Client: The target is an AAA family ATPase from Vibrionaceae: MIIFIFPKKTSDFNYVYCGLRDEQGNTRTKDEQFKKFHNTWKRIDKLKRLKKWKNVISNFLEAELIDLFIKPSPIDPKKLYFDIIGFSKAFESLSSGQAIVLFVVSEIVANIRLDSLLLFDEPETHLHPNAISQLMNGIAELISEFESYCIIATHSPIIIQDMFSRDVLVISREENIPLVRNIGTESFGENLSVITEIVFGNRVIPKFYETTIKKLVNRHKTYDKVLEVMKEGNLPVSLNVRLYLQSLVNKKC

The starting minibinder is: GETLADLIREFADDRGRAVIVAAAPLLVRHALPDVPDEEFAPEVRRDADATRGRRPSMQDIADAIQRILSRHADRLSPGADEMLVLFVMPRHR

Consultant: Every structure and outcome here is predicted by computer, with nothing measured in a lab.

Client: The binder's Q66 hydrogen-bonds to the backbone of target P178 and V180. What does Q66→E do?

Consultant: It is predicted to be tolerated, with no gain, so the parent sequence, meaning the best design so far, stays. Glutamate still lies against target V180 and bonds to its backbone, but loses the bond to P178, which may therefore matter little.

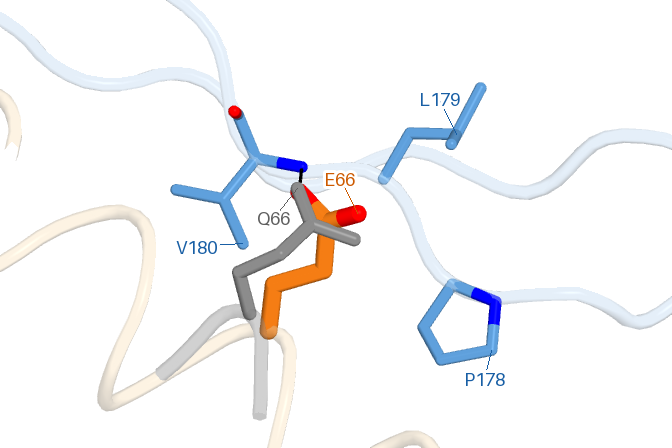
Q66→E beside target P178, L179 and V180, with the old side chain gray, the new one orange and target residues blue. Dashes in these pictures mark polar contacts in a single prediction; the discussion ignores those that don't recur across predictions.

Client: What about V19→N/L86→Y? Binder V19 only grazes target L117 and I151, and L86 is similarly loose near I151, I152, D167 and V168.

Consultant: The variant ranks about the same and is not kept. N19 has no stable partner, while Y86 rests on target A153 and I171 and pairs its backbone with L169. Binder R15 loses its salt bridge to target D115, so gains and losses may cancel.

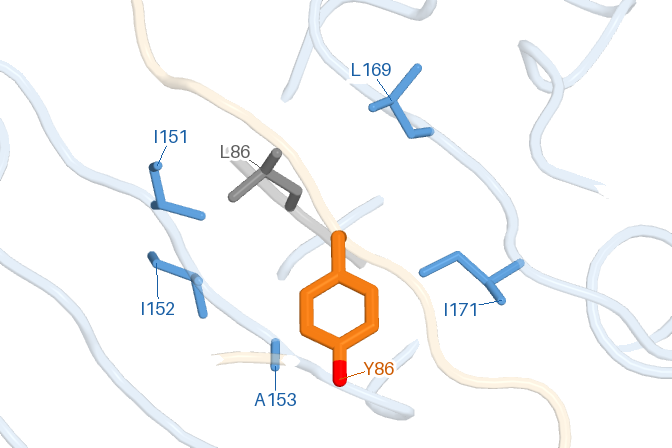
L86→Y with target A153, L169 and I171.

Client: And V85→W/F87→I, in the binder's strand? V85 lightly touches target I152, T154, V168 and L169, and F87 brushes C150, I151 and D167.

Consultant: Predicted affinity increases, and this becomes the parent sequence. W85 sits against target A153 and I171, and I87 against I151 and L169. Their backbones hydrogen-bond to those of target L169 and D167, respectively. Better strand pairing is a plausible reason, though neither substitution can be credited alone.

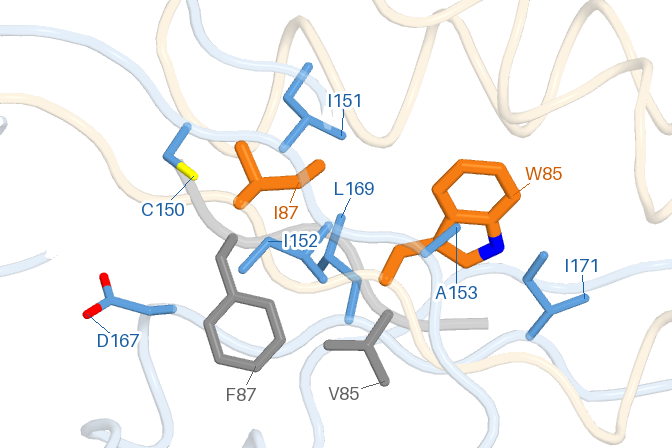
V85→W/F87→I among target I151, A153, D167, L169 and I171.

Client: In the binder's second helix, A18 contacts target F13, and A22 contacts L117. How does A18→R/A22→G fare?

Consultant: It ranks better, and both substitutions carry forward. R18 lies along target D115 and hydrogen-bonds to its backbone, while G22 hardly reaches L117 and L119. Arginine's length and charge probably suit that acidic spot, although glycine could also help by making room.

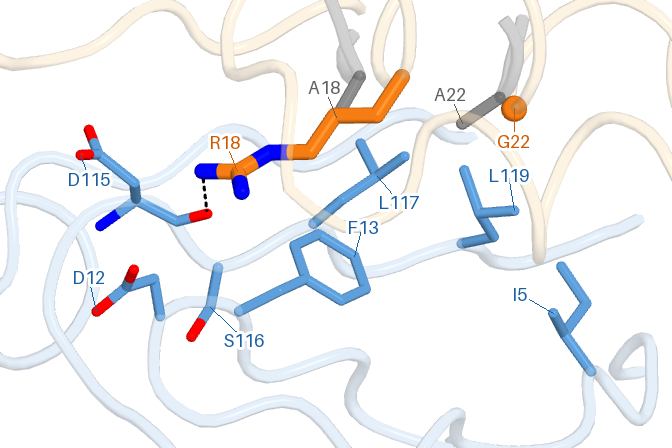
A18→R/A22→G near target F13, D115, L117 and L119.

Client: What happens with Q66→M/L86→I/R91→I? Binder Q66 bonds to the backbone of target P178 and V180, L86 pairs with I152 and touches M163 and D167, and R91 skims S144.

Consultant: This ranks far worse and is dropped. The binder shifts, with I86 pairing with target L169 and I91 meeting I143, E147 and S148. M66 stays by target P178 and V180 without the hydrogen bonds, and binder R18 loses target D115. The rearrangement may explain the cost, but no single substitution can be blamed.

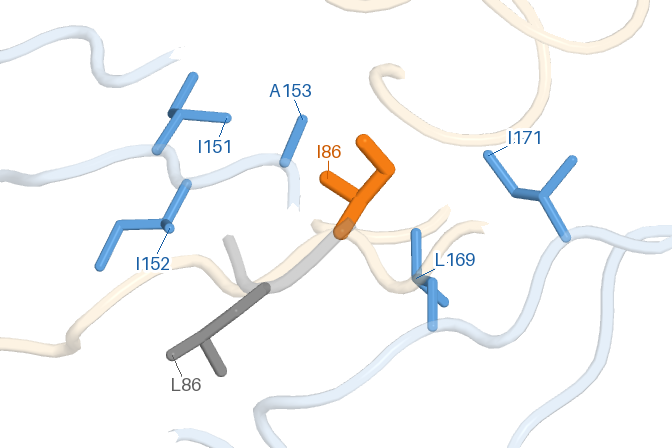
L86→I near target I152, A153, L169 and I171, with the old binder laid onto the new pose.

Client: Binder W85 rests on target A153, L169 and I171. What does W85→V, restoring the starting residue, do?

Consultant: It is predicted to be advantageous and joins the parent sequence. In a shifted pose, V85 pairs its backbone with target T154 and nestles against I160 and F200. Valine favors strands and may fit this arrangement better. The earlier gain may thus have owed more to I87, though the surrounding sequence has since changed.

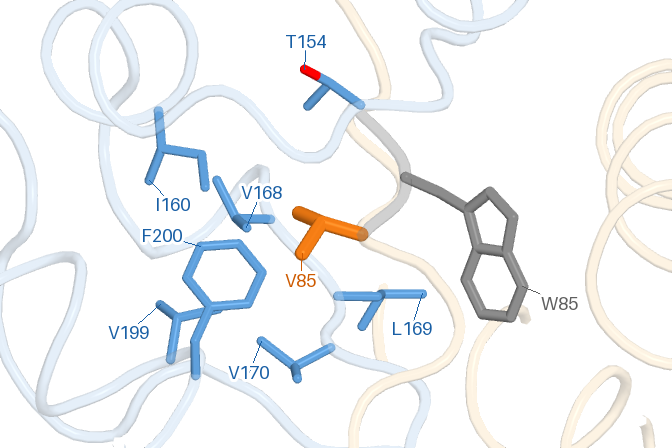
W85→V with target T154, I160, L169 and F200.

Client: Binder R18 now forms a salt bridge and a hydrogen bond with target D115, and touches L117. What about R18→L?

Consultant: Predicted affinity decreases sharply, so arginine stays. L18 finds no lasting contact, and the binder moves. Leucine offers neither charge nor side-chain hydrogen bonds, so this lone substitution suggests that the link to target D115 helps position the helix.

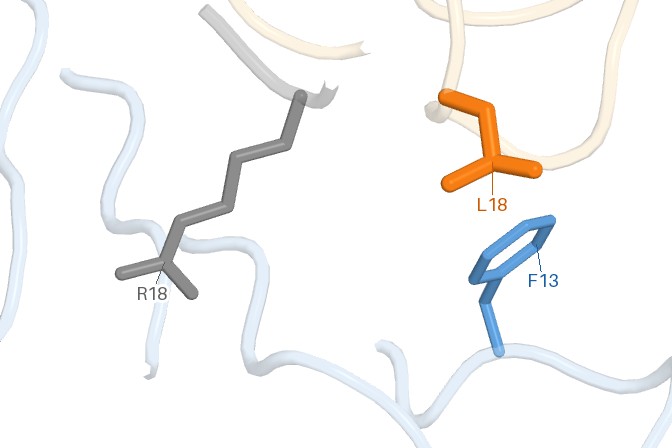
R18→L near target F13, with the old binder laid onto the new pose.

Client: And L27→V/R91→P? Binder L27 scarcely reaches target I171, and R91 only brushes R166 and D167.

Consultant: The ranking is essentially unchanged, and the parent sequence stands. V27 settles against target I171, and P91 against E147, S148 and Y149. Binder G79 and D81 lose backbone hydrogen bonds to target R173, possibly offsetting the new packing.

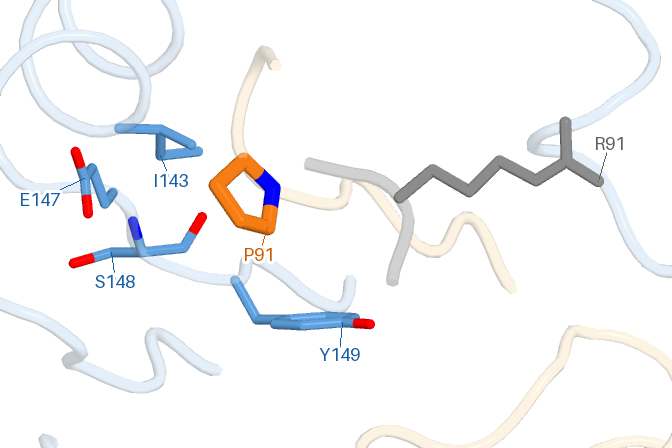
R91→P beside target E147, S148 and Y149, with the old binder laid onto the new pose.

Client: How about R18→V/L26→I/M83→V? Binder R18 holds target D115, L26 lies on L119, D121 and A153, and M83 contacts I171, S172 and R173, with backbone bonds to H155 and I171.

Consultant: The combination is predicted to be very damaging and is set aside. The pose changes, and neither V18 nor I26 keeps a steady contact. V83 retains the bond to target H155 and meets F200. Losing the arginine could be enough, given R18→L, so the other two are hard to judge.

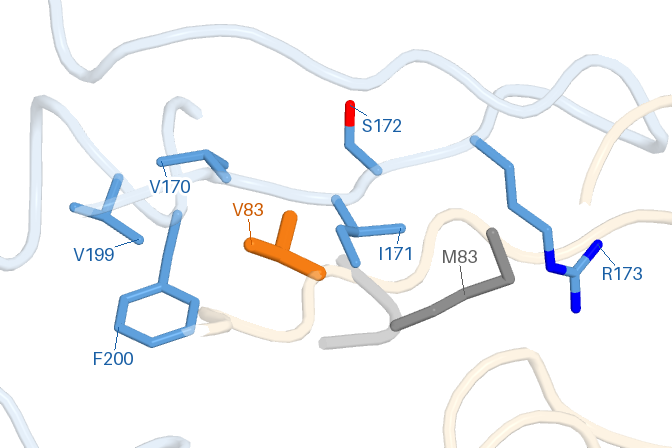
M83→V among target I171, S172, R173 and F200.

Client: What of R18→I/M83→R/L86→V? Binder R18 and M83 have those same partners, while L86 touches target A153 and I171 and pairs with L169.

Consultant: It ranks far below the parent sequence, which is retained. The binder cannot be placed reliably, so there are no contacts to explain the result. Removal of binder R18 is again a reasonable suspect.

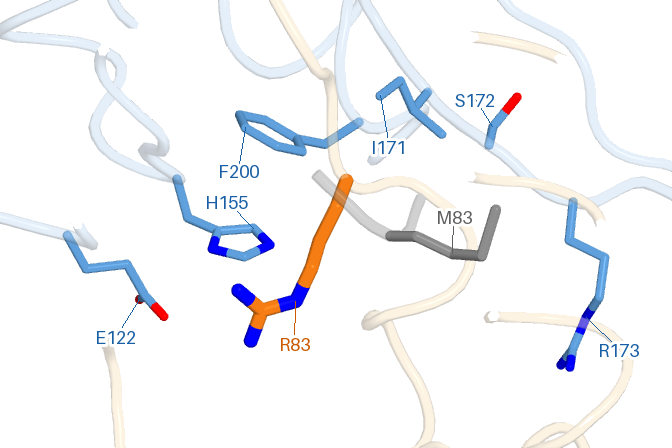
M83→R near target H155, I171 and R173, with the variant laid onto the earlier design's pose.

Client: Binder V19 leans on target Y149, A23 grazes I151, and L26 covers L119, D121 and A153. What does V19→A/A23→L/L26→Y give?

Consultant: A large decrease in predicted affinity, so none is adopted. L23 reaches target L119, but A19 only skims L117 and Y26 has no stable partner. The binder shifts, and its R18 lets go of target D115. Added bulk at 23 and 26 may unseat the helix, though trimming 19 could contribute.

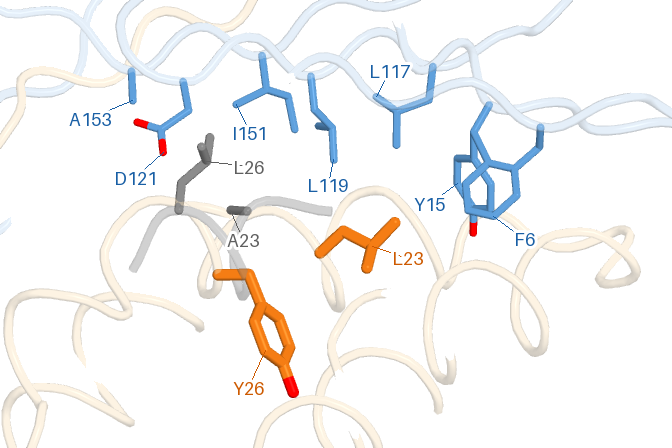
A23→L/L26→Y with target L119, D121, I151 and A153.

Client: And V19→I/L27→V/R91→P? Binder V19 contacts target Y149, while L27 is loose near I171, as is R91 near R166 and D167.

Consultant: This variant ranks better and becomes the parent sequence. I19 stays on target Y149, V27 meets I171, and P91 lies along E147 to Y149. Since L27→V/R91→P was neutral, V19→I makes the difference in this setting. The slightly larger side chain may seat the helix better, as binder A23 now rests on target I151.

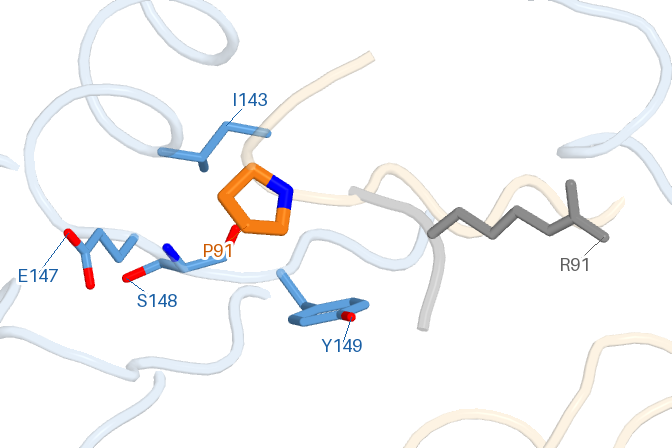
R91→P near target I143, E147, S148 and Y149, with the old binder laid onto the new pose.

Client: What about I8→L/L26→M? Binder I8 touches target Y15, and L26 touches D121, I151 and A153.

Consultant: Predicted affinity holds about level, and the pair is not carried forward. L8 loosens from target Y15, while M26 keeps leucine's partners and adds L119, F120 and I152. Flexible, nonpolar methionine seems to fit, but either its extra contacts add little or the change at 8 offsets them.

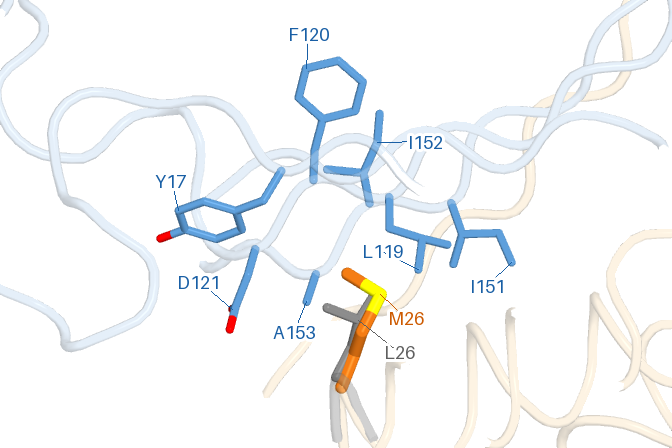
L26→M among target L119, F120, D121, I151, I152 and A153.

Client: How does D81→E/L84→Y/I87→E do? Binder D81 forms a salt bridge with target R173, L84 pairs with I171 and touches A153 and T154, and I87 pairs with I152 and touches I160 and M163.

Consultant: It ranks much worse, leaving the parent sequence in place. E81 loses the salt bridge, and the strand changes partners, with Y84 pairing with target T154 and E87 with D167. A charge at 87 probably suits the nonpolar patch at target I160 and M163 poorly, although that substitution is not isolated.

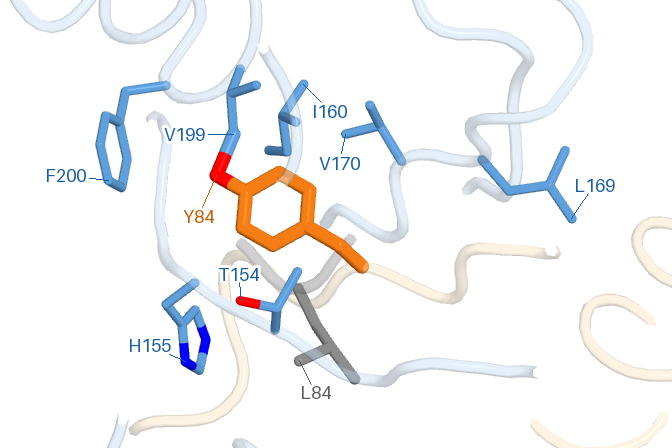
L84→Y with target T154, H155, I160, V170 and V199.

Client: Binder L26 lies against target D121, I151 and A153. What does L26→K do?

Consultant: It is predicted to be highly damaging, so leucine stays. Although the acidic target D121 might seem a natural partner, K26 makes no steady contact. The pose moves, and binder R15 loses its salt bridge to target D115. The site apparently favors nonpolar packing over an added charge.

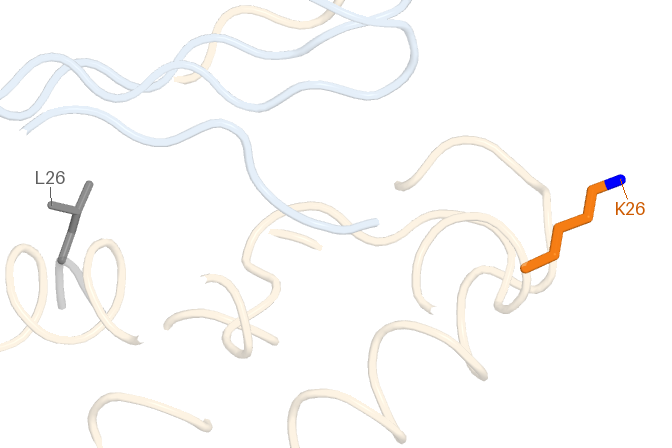
L26→K, with the old binder laid onto the new pose and no target residue near enough to draw.

Client: Which design ranks best overall?

Consultant: The one carrying A18→R/V19→I/A22→G/L27→V/F87→I/R91→P, which ranks far better than the start and has a confidently predicted interface: GETLADLIREFADDRGRRIIVGAAPLVVRHALPDVPDEEFAPEVRRDADATRGRRPSMQDIADAIQRILSRHADRLSPGADEMLVLIVMPPHR

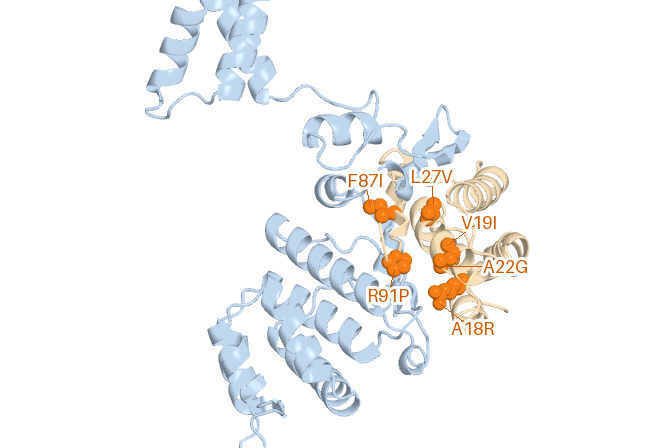
The whole final complex, with the target pale blue, the binder pale orange and side chains that differ from the start as orange spheres.

Client: What does this target want from a binder?

Consultant: The predictions favor a nonpolar strand at binder positions 84 to 89, pairing its backbone with target C150, I152 and T154 on one side and D167, L169 and I171 on the other. Valine is preferred to tryptophan at 85, and the best design has isoleucine at 87, both facing target I160.

In the binder's second helix, they favor arginine at 18 for target D115, isoleucine at 19 for Y149, and leucine at 26, or perhaps methionine, for I151 and A153. Binder M58, A62, I65 and L69 add packing across target L169, P178 and V180, though no variant tests them.

The clearest things to avoid are leucine in place of binder R18 and lysine at 26. Extra bulk at 23 and 26, or a charge at 87, also looks unfavorable, but that evidence comes only from combined substitutions.